Antibody Fv designs against the DNA repair protein RadC

The target was RadC from Lachnoclostridium phytofermentans (residues unprefixed): MKINVYNTMLNEETRHNELKIEKSIICEDNNKLESPSEIQKLMKEQFQIHKKAEEYVYLVSLDMKCNPLGIFELSHGTVNSSLIMPREIFIRALLSGAVGIIIVHNHPSSDITPSKQDLLVTEKIAQAGNMIGVELLDHIIIGGNEYCSLKEMGVL

The starting Fv (chains H: and L:, each numbered sequentially): VH: QVQLQQSGPELVRPGVSVKISCKGSGHSFTDGTLHWVRQSHVKSLEWIGVITPLIGKTNYNQRFKGKATMTVDKSSSTAYLELARLTSEDSAIYYCSRPDQYKNIFLRYWGQGTTLTVSS VL: DIMLTQSPLSLPVSLGDQASISCRSSQGPLYPMDANLVEWYLQKPGQSPKLLIYKVSNRASGVPDRFSGSGSGTDFILKISRVEAEDLGVYYCFQRLGKQATFGGGTKLEIK

The predicted pose of the binder on its target:
Amino acid sequence: MKINVYNTMLNEETRHNELKIEKSIICEDNNKLESPSEIQKLMKEQFQIHKKAEEYVYLVSLDMKCNPLGIFELSHGTVNSSLIMPREIFIRALLSGAVGIIIVHNHPSSDITPSKQDLLVTEKIAQAGNMIGVELLDHIIIGGNEYCSLKEMGVL
Amino acid sequence: QVQLQQSGPELVRPGVSVKISCKGSGHSFTDGTLHWVRQSHVKSLEWIGVITPLIGKTNYNQRFKGKATMTVDKSSSTAYLELARLTSEDSAIYYCSRPDQYKNIFLRYWGQGTTLTVSS
Amino acid sequence: DIMLTQSPLSLPVSLGDQASISCRSSQGPLYPMDANLVEWYLQKPGQSPKLLIYKVSNRASGVPDRFSGSGSGTDFILKISRVEAEDLGVYYCFQRLGKQATFGGGTKLEIK
């Protein structure tokens, strides 16, 4: 399976945002991204997210069958890196034609406990997604060899 | 170890409200979620809903919207279930439960249960 | 309403028998990600339910390997390869679908 990693770029002639492929990932198994553990595996193998020294936030856009439409790095850094605005998420989701999205980030400390900000951002994005018709399917926090799924926890 | 201690039995008349408590210890109370489940003779186990203590967000089983209200007091590490306009159909044992976030288990740890009897 | 139907409702066995309990959901998950949110519980008289299996097939800590879970889509099964006296009680399946969660009606495992 081939999954593109995208960035949004301004087209200089049209002045519209466009998706540009930053790289392509070839997955050797039939990973349909149908569970939090499959998402964790992808992010660990292809992005080494569990080994990052800073918080990294990724967006995975999905079709109705949970096939990945694209992966986006939303942010990284040690300060305010988890603060994601709905506009930034849904521009990327809509440009990729998503009907569902997953947010993934790591805690470099390996503590997978959601912070208050993680919970507030999750609720904000879920509400915006319900209004737009692009559902927030999960928010996954990765630390070391563990993960926390806010969907499985019952937050979502 | 995670421990959940619930308030004692309640015997009440129809039409009133009752508030059941669940005090947590042996863990960080604001980490994760807390669930309420009831067990009646007629319908057996029913999931009532879930609360996220750190932010107070709730998600109710549709069948309990308007009947149940879940709240928390973070300073006392105590969750509350309030049941309104009680009828004999609300007679049940009410449990609180917490997940295991590291194993992603939904209802891992259970309180001892609070028996509610609604009699006219 | 989403219903989770267990069968049989009562399962008489002899000690050492294999037992099999079925759990069927009235709806498939809205999308594939929810299909793995199934748990199994054992409740003995006077006790709170105790977790046996989570995410369809994973045994909880301390649960003997004679217990196994399987299934997908709308159909899930709990198997006990060799029933022991401590296994007697009422078994419940539990499924989370979307923002809702539902228990099965229970299966009483009892001696013939």

All structures and binding effects here came from computation, not experiment.

1. H:V50S left the modelled likelihood of binding about the same. In CDR-H2, valine and serine alike only grazed Gly154. Small gains nearby, including a hydrogen bond from H:Asn59 to the Val155 backbone, brought no net benefit, and the starting Fv remained the working design.

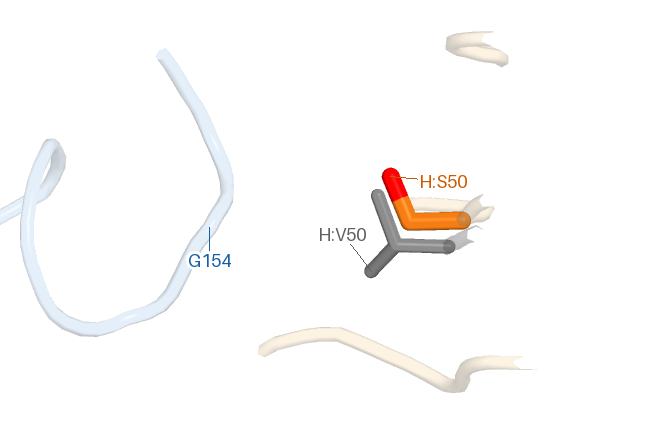
H:V50S near Gly154, with the old side chain gray, the new one orange and target residues blue. These views use one predicted model apiece and draw its polar contacts as dashes; the description keeps to bonds found in a majority of the models.

2. H:T33Q/H:I55L made binding far less likely, by the model. In CDR-H1, H:Thr33 had hydrogen-bonded to the Met153 backbone and packed against Met153 and Val155; the longer glutamine lost the bond and hardly met either residue. In CDR-H2, leucine kept isoleucine's contacts with Lys116, Leu119 and Leu120, though H:Thr52 left Leu119. The contacts pointed toward the glutamine, but neither replacement was tested alone.

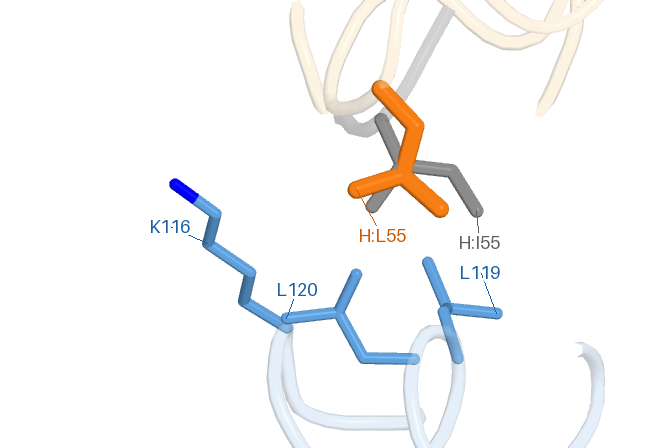
H:I55L beside Lys116, Leu119 and Leu120.

3. With H:T33V, binding was predicted to be about as likely as before. Valine, close to threonine in shape, still packed against Met153 and Val155 but had no hydroxyl for the backbone hydrogen bond. Shape apparently sufficed in this setting. Threonine was retained.

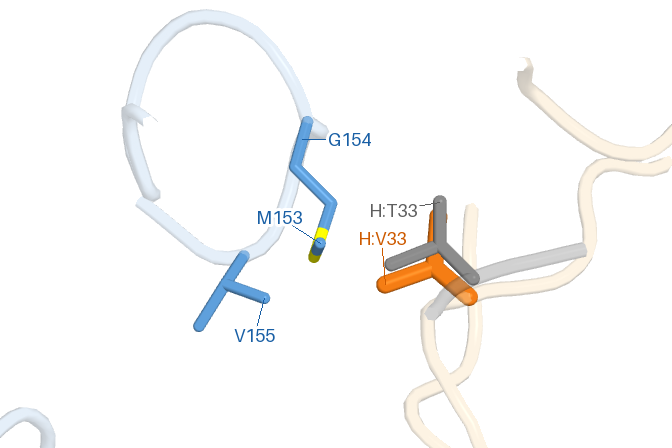
H:T33V beside Met153, Gly154 and Val155.

4. The H:Y102G/L:D34V design was less likely to bind, by the model. Glycine in CDR-H3 gave up the tyrosine's packing against Ile112 and Glu146, while valine in CDR-L1 gave up the aspartate's salt bridge to Lys151. Neither new residue made a lasting contact, so either loss could have been responsible.

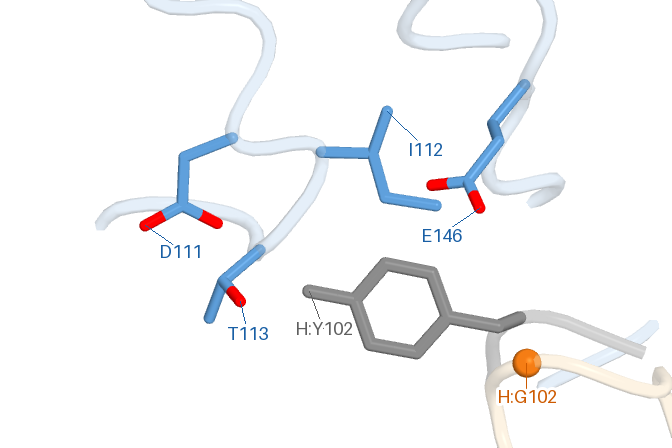
H:Y102G near Ile112, Thr113 and Glu146.

5. L:P32R made little difference to the predicted chance of binding. The CDR-L1 proline had rested against Glu34 and Cys66; arginine formed a salt bridge with Glu34 but lost Cys66. The charge pair may simply have offset the lost packing and rigidity. Proline stayed.

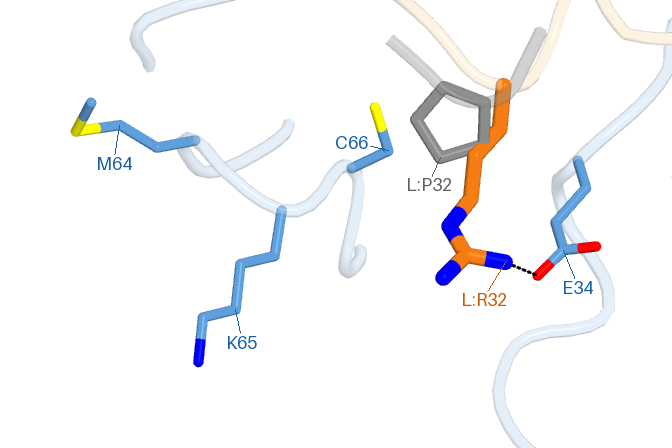
L:P32R near Glu34, Lys65 and Cys66.

6. The model rated H:Y102K/L:M33F more likely to bind. Lysine gave up the tyrosine's contact with Ile112 but formed a salt bridge to Glu146. In CDR-L1, phenylalanine kept the methionine's contacts with Glu34, Ser35, Pro36 and Ile102, added Leu137 and Asp138, and made a backbone hydrogen bond to Lys151. H:Gln101 also reached Cys148. Charge pairing and broader packing could each have helped, and both replacements entered the working design.

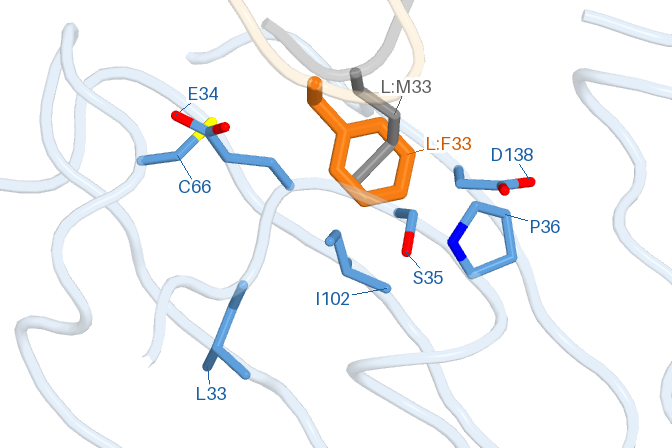
L:M33F among Glu34, Ser35, Pro36, Ile102 and Asp138.

7. L:D34E lowered the modelled likelihood of binding. The aspartate had fitted against Pro36, Lys151 and Glu152, with a backbone hydrogen bond to Glu34, despite the nearby negative charges of Asp138 and Glu152. Glutamate held no stable contact, and H:Thr33 lost its bond to Met153. Since the charge was unchanged, the extra methylene was probably hard to accommodate.

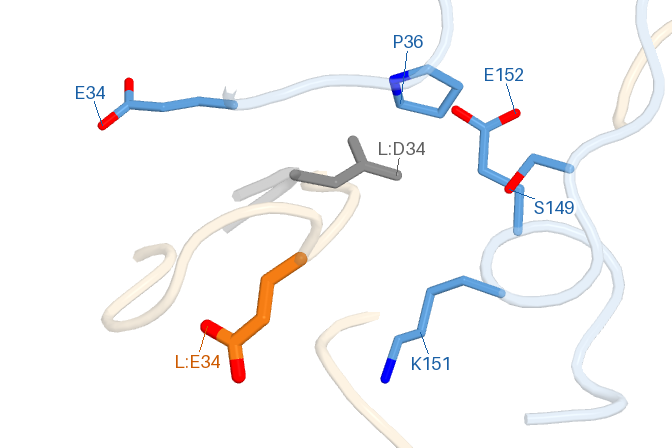
L:D34E near Glu34, Pro36, Lys151 and Glu152.

8. H:I55E left the design far less likely to bind, by the model. Isoleucine had covered Leu119 and Leu120 on a target helix, whereas glutamate reached only Leu120. Hydrogen bonds from H:Thr33 and H:Lys57 to the target backbone also disappeared. A carboxylate was presumably a poor partner for two leucines, especially with Glu123 nearby.

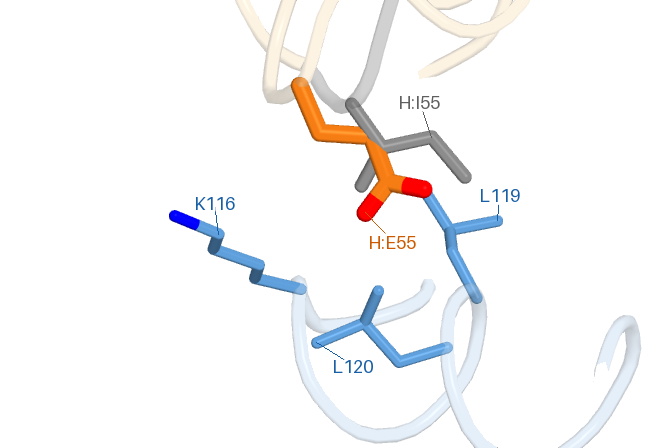
H:I55E beside Lys116, Leu119 and Leu120.

9. Binding became less likely in the model with L:F33D. Aspartate kept only Ser35 from the ring's broad packing and, although it made a backbone hydrogen bond with Glu34, brought negative charge close to Glu152. This suggested a need for nonpolar bulk, without showing whether phenylalanine itself had improved on methionine.

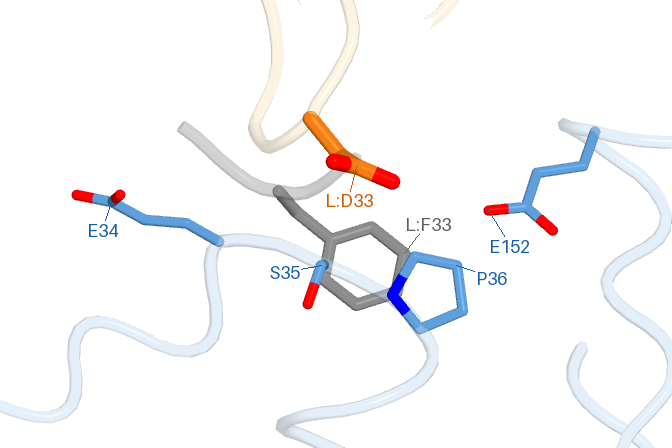
L:F33D near Glu34, Ser35, Pro36 and Glu152, with the old binder superimposed on the new pose.

10. For H:D31Q/H:I55N, the predicted likelihood of binding fell sharply. Glutamine in CDR-H1 packed against Thr113 as aspartate had. Asparagine, however, left both Leu119 and Leu120 and merely brushed Glu123, while H:Thr52 also lost Leu119. Uncovering the leucines seemed the likelier cause, though the pair did not isolate it.

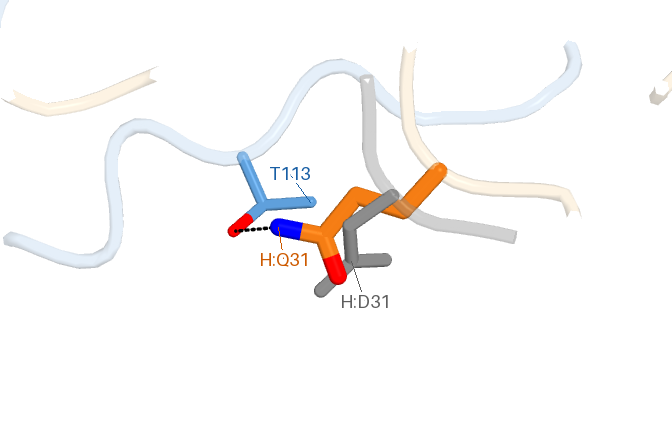
H:D31Q beside Thr113.

11. H:T33V, now in the working design carrying H:Lys102 and L:Phe33, made binding less likely by the model. Valine again lacked the hydrogen bond to Met153, and this time lost Val155 too. Farther away, H:Lys102 no longer packed against Glu146, nor L:Phe33 against Leu137. Tolerance of this replacement seemed to depend on the rest of the interface.

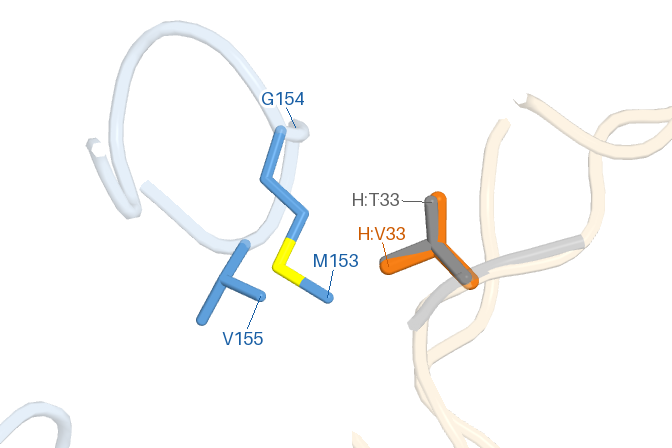
H:T33V near Met153, Gly154 and Val155.

12. The H:L54F/L:K55R design came out less likely to bind in the model. Phenylalanine in CDR-H2 added Leu120 to the leucine's contacts with Lys116 and Leu119, and arginine in CDR-L2 preserved the salt bridge to Glu152. These local contacts did not explain the decline. Packing was lost elsewhere, at Lys65, Glu146 and Cys148, perhaps because one or both larger side chains shifted the fit.

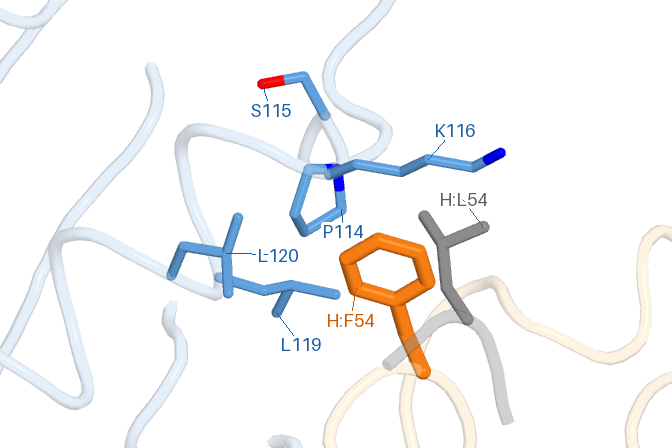
H:L54F beside Lys116, Leu119 and Leu120.

13. With H:I55G, the model found binding far less likely. Removing the side chain abolished its packing against Leu119 and Leu120, leaving only a glancing contact with Glu123. H:Thr52 lost Leu119 and H:Asp31 lost Thr113, suggesting that the isoleucine also helped seat neighboring parts of the heavy chain.

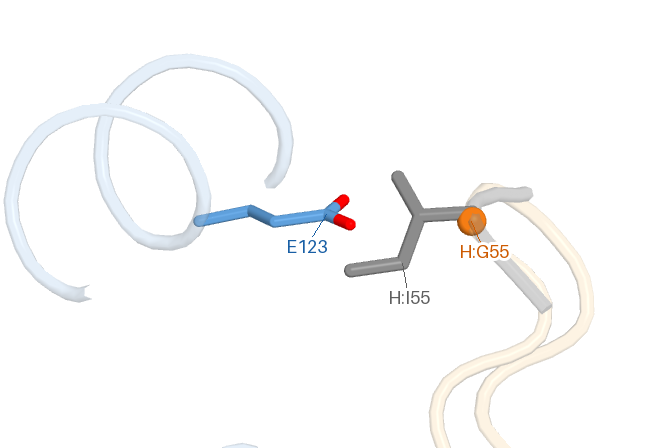
H:I55G near Glu123, with the old binder superimposed on the new pose.

14. H:I55S reduced the predicted likelihood of binding. Serine also left the two leucines, but it hydrogen-bonded to Glu123, and H:Leu54 picked up Leu120. That partial compensation may explain why the decline was smaller than with glycine, though it did not make up for isoleucine.

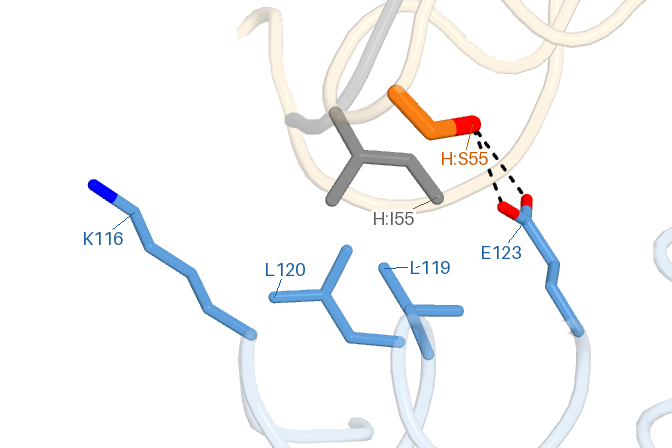
H:I55S near Lys116, Leu119, Leu120 and Glu123.

15. H:N104H was more likely to bind, by the model. This CDR-H3 asparagine had packed against Tyr147 and Glu152; histidine kept both contacts and added a hydrogen bond to Glu152. An imidazole plausibly suited the site by offering a ring to the tyrosine and a donor to the carboxylate. Although H:Lys57 lost its bond to the Val155 backbone, the replacement joined the working design.

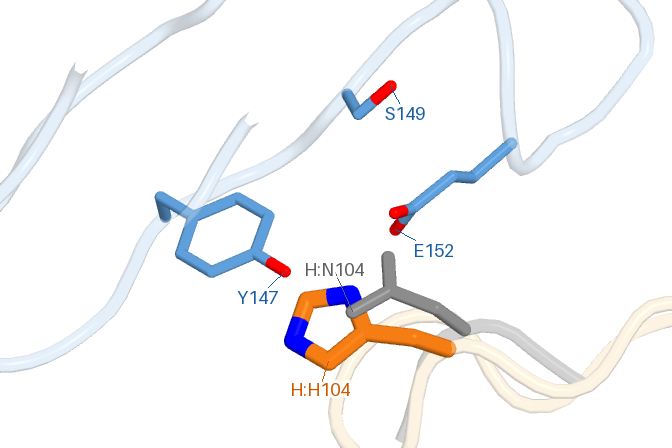
H:N104H beside Tyr147, Ser149 and Glu152.

16. H:H104N/L:L30P made binding less likely in the model. The restored asparagine hydrogen-bonded to Glu152 but did not pack against Tyr147, hinting that histidine offered more than the bond alone. In CDR-L1, proline lost the leucine's faint contact with Met64 and may have constrained the loop. The reversion fitted the preceding result, but proline could have shared the cost.

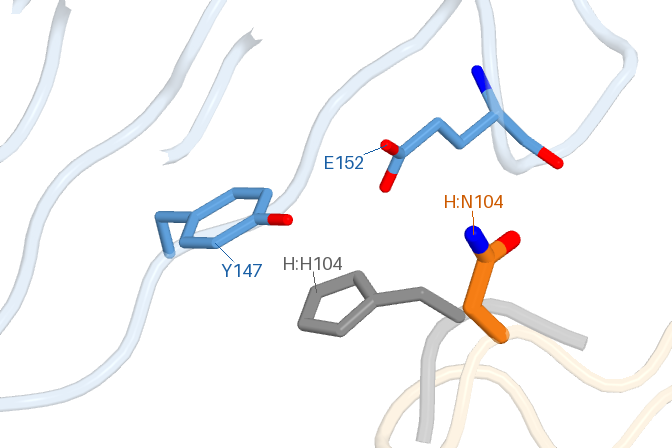
H:H104N beside Tyr147 and Glu152.

17. After L:Y31N, the design was about as likely to bind as before, by the model. The CDR-L1 tyrosine had packed against Met64 and Leu137, whereas asparagine only skimmed Cys66 and Leu137. Regained polar contacts, including H:Gln101 with Thr113 and L:Asp34 with Lys151, may have balanced the loss. Tyrosine was kept.

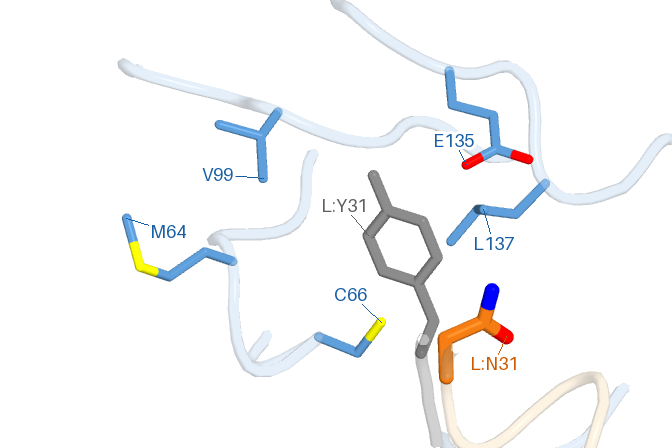
L:Y31N near Met64, Cys66 and Leu137.

The best design carried H:Y102K/H:N104H/L:M33F. It was far more likely to bind than the starting Fv, by the model, and its interface was predicted with confidence.

Its sequence was: VH: QVQLQQSGPELVRPGVSVKISCKGSGHSFTDGTLHWVRQSHVKSLEWIGVITPLIGKTNYNQRFKGKATMTVDKSSSTAYLELARLTSEDSAIYYCSRPDQKKHIFLRYWGQGTTLTVSS VL: DIMLTQSPLSLPVSLGDQASISCRSSQGPLYPFDANLVEWYLQKPGQSPKLLIYKVSNRASGVPDRFSGSGSGTDFILKISRVEAEDLGVYYCFQRLGKQATFGGGTKLEIK

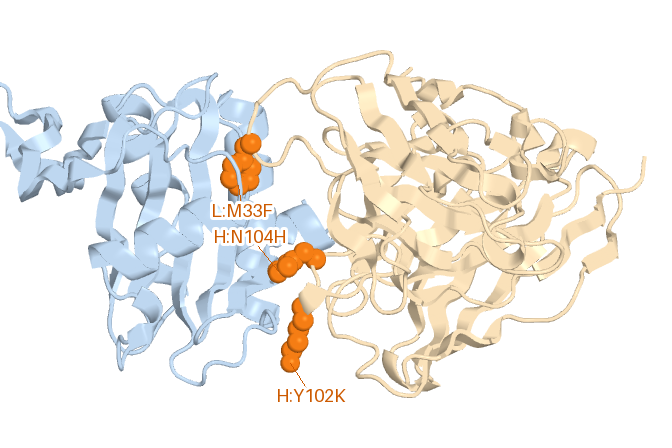
The final complex, with the target pale blue, the binder pale orange and side chains that differ from the start as orange spheres.

The predictions favored nonpolar packing at two separate parts of RadC. On the helix bearing Leu119 and Leu120, they favored isoleucine at H:55, flanked by H:Thr52 and H:Leu54; glutamate, serine and glycine each did worse. Around Pro36, Ile102 and Leu137, they favored a large hydrophobic residue at L:33, with phenylalanine in the best design, over aspartate.

Elsewhere they favored closely fitting polar side chains: threonine at H:33 for the Met153 backbone, histidine at H:104 against Tyr147 and Glu152, and the short aspartate at L:34. Lysines at H:57, H:102 and L:55 met Glu123, Glu146 and Glu152 in the final model, and L:Arg96 bonded to the backbone of Lys151 and Leu156, though their individual contributions were not isolated. H:50, L:31 and L:32 each tolerated the one replacement tried. The changes the predictions most clearly discouraged were shrinking or adding polarity to either hydrophobic anchor and lengthening the acid at L:34.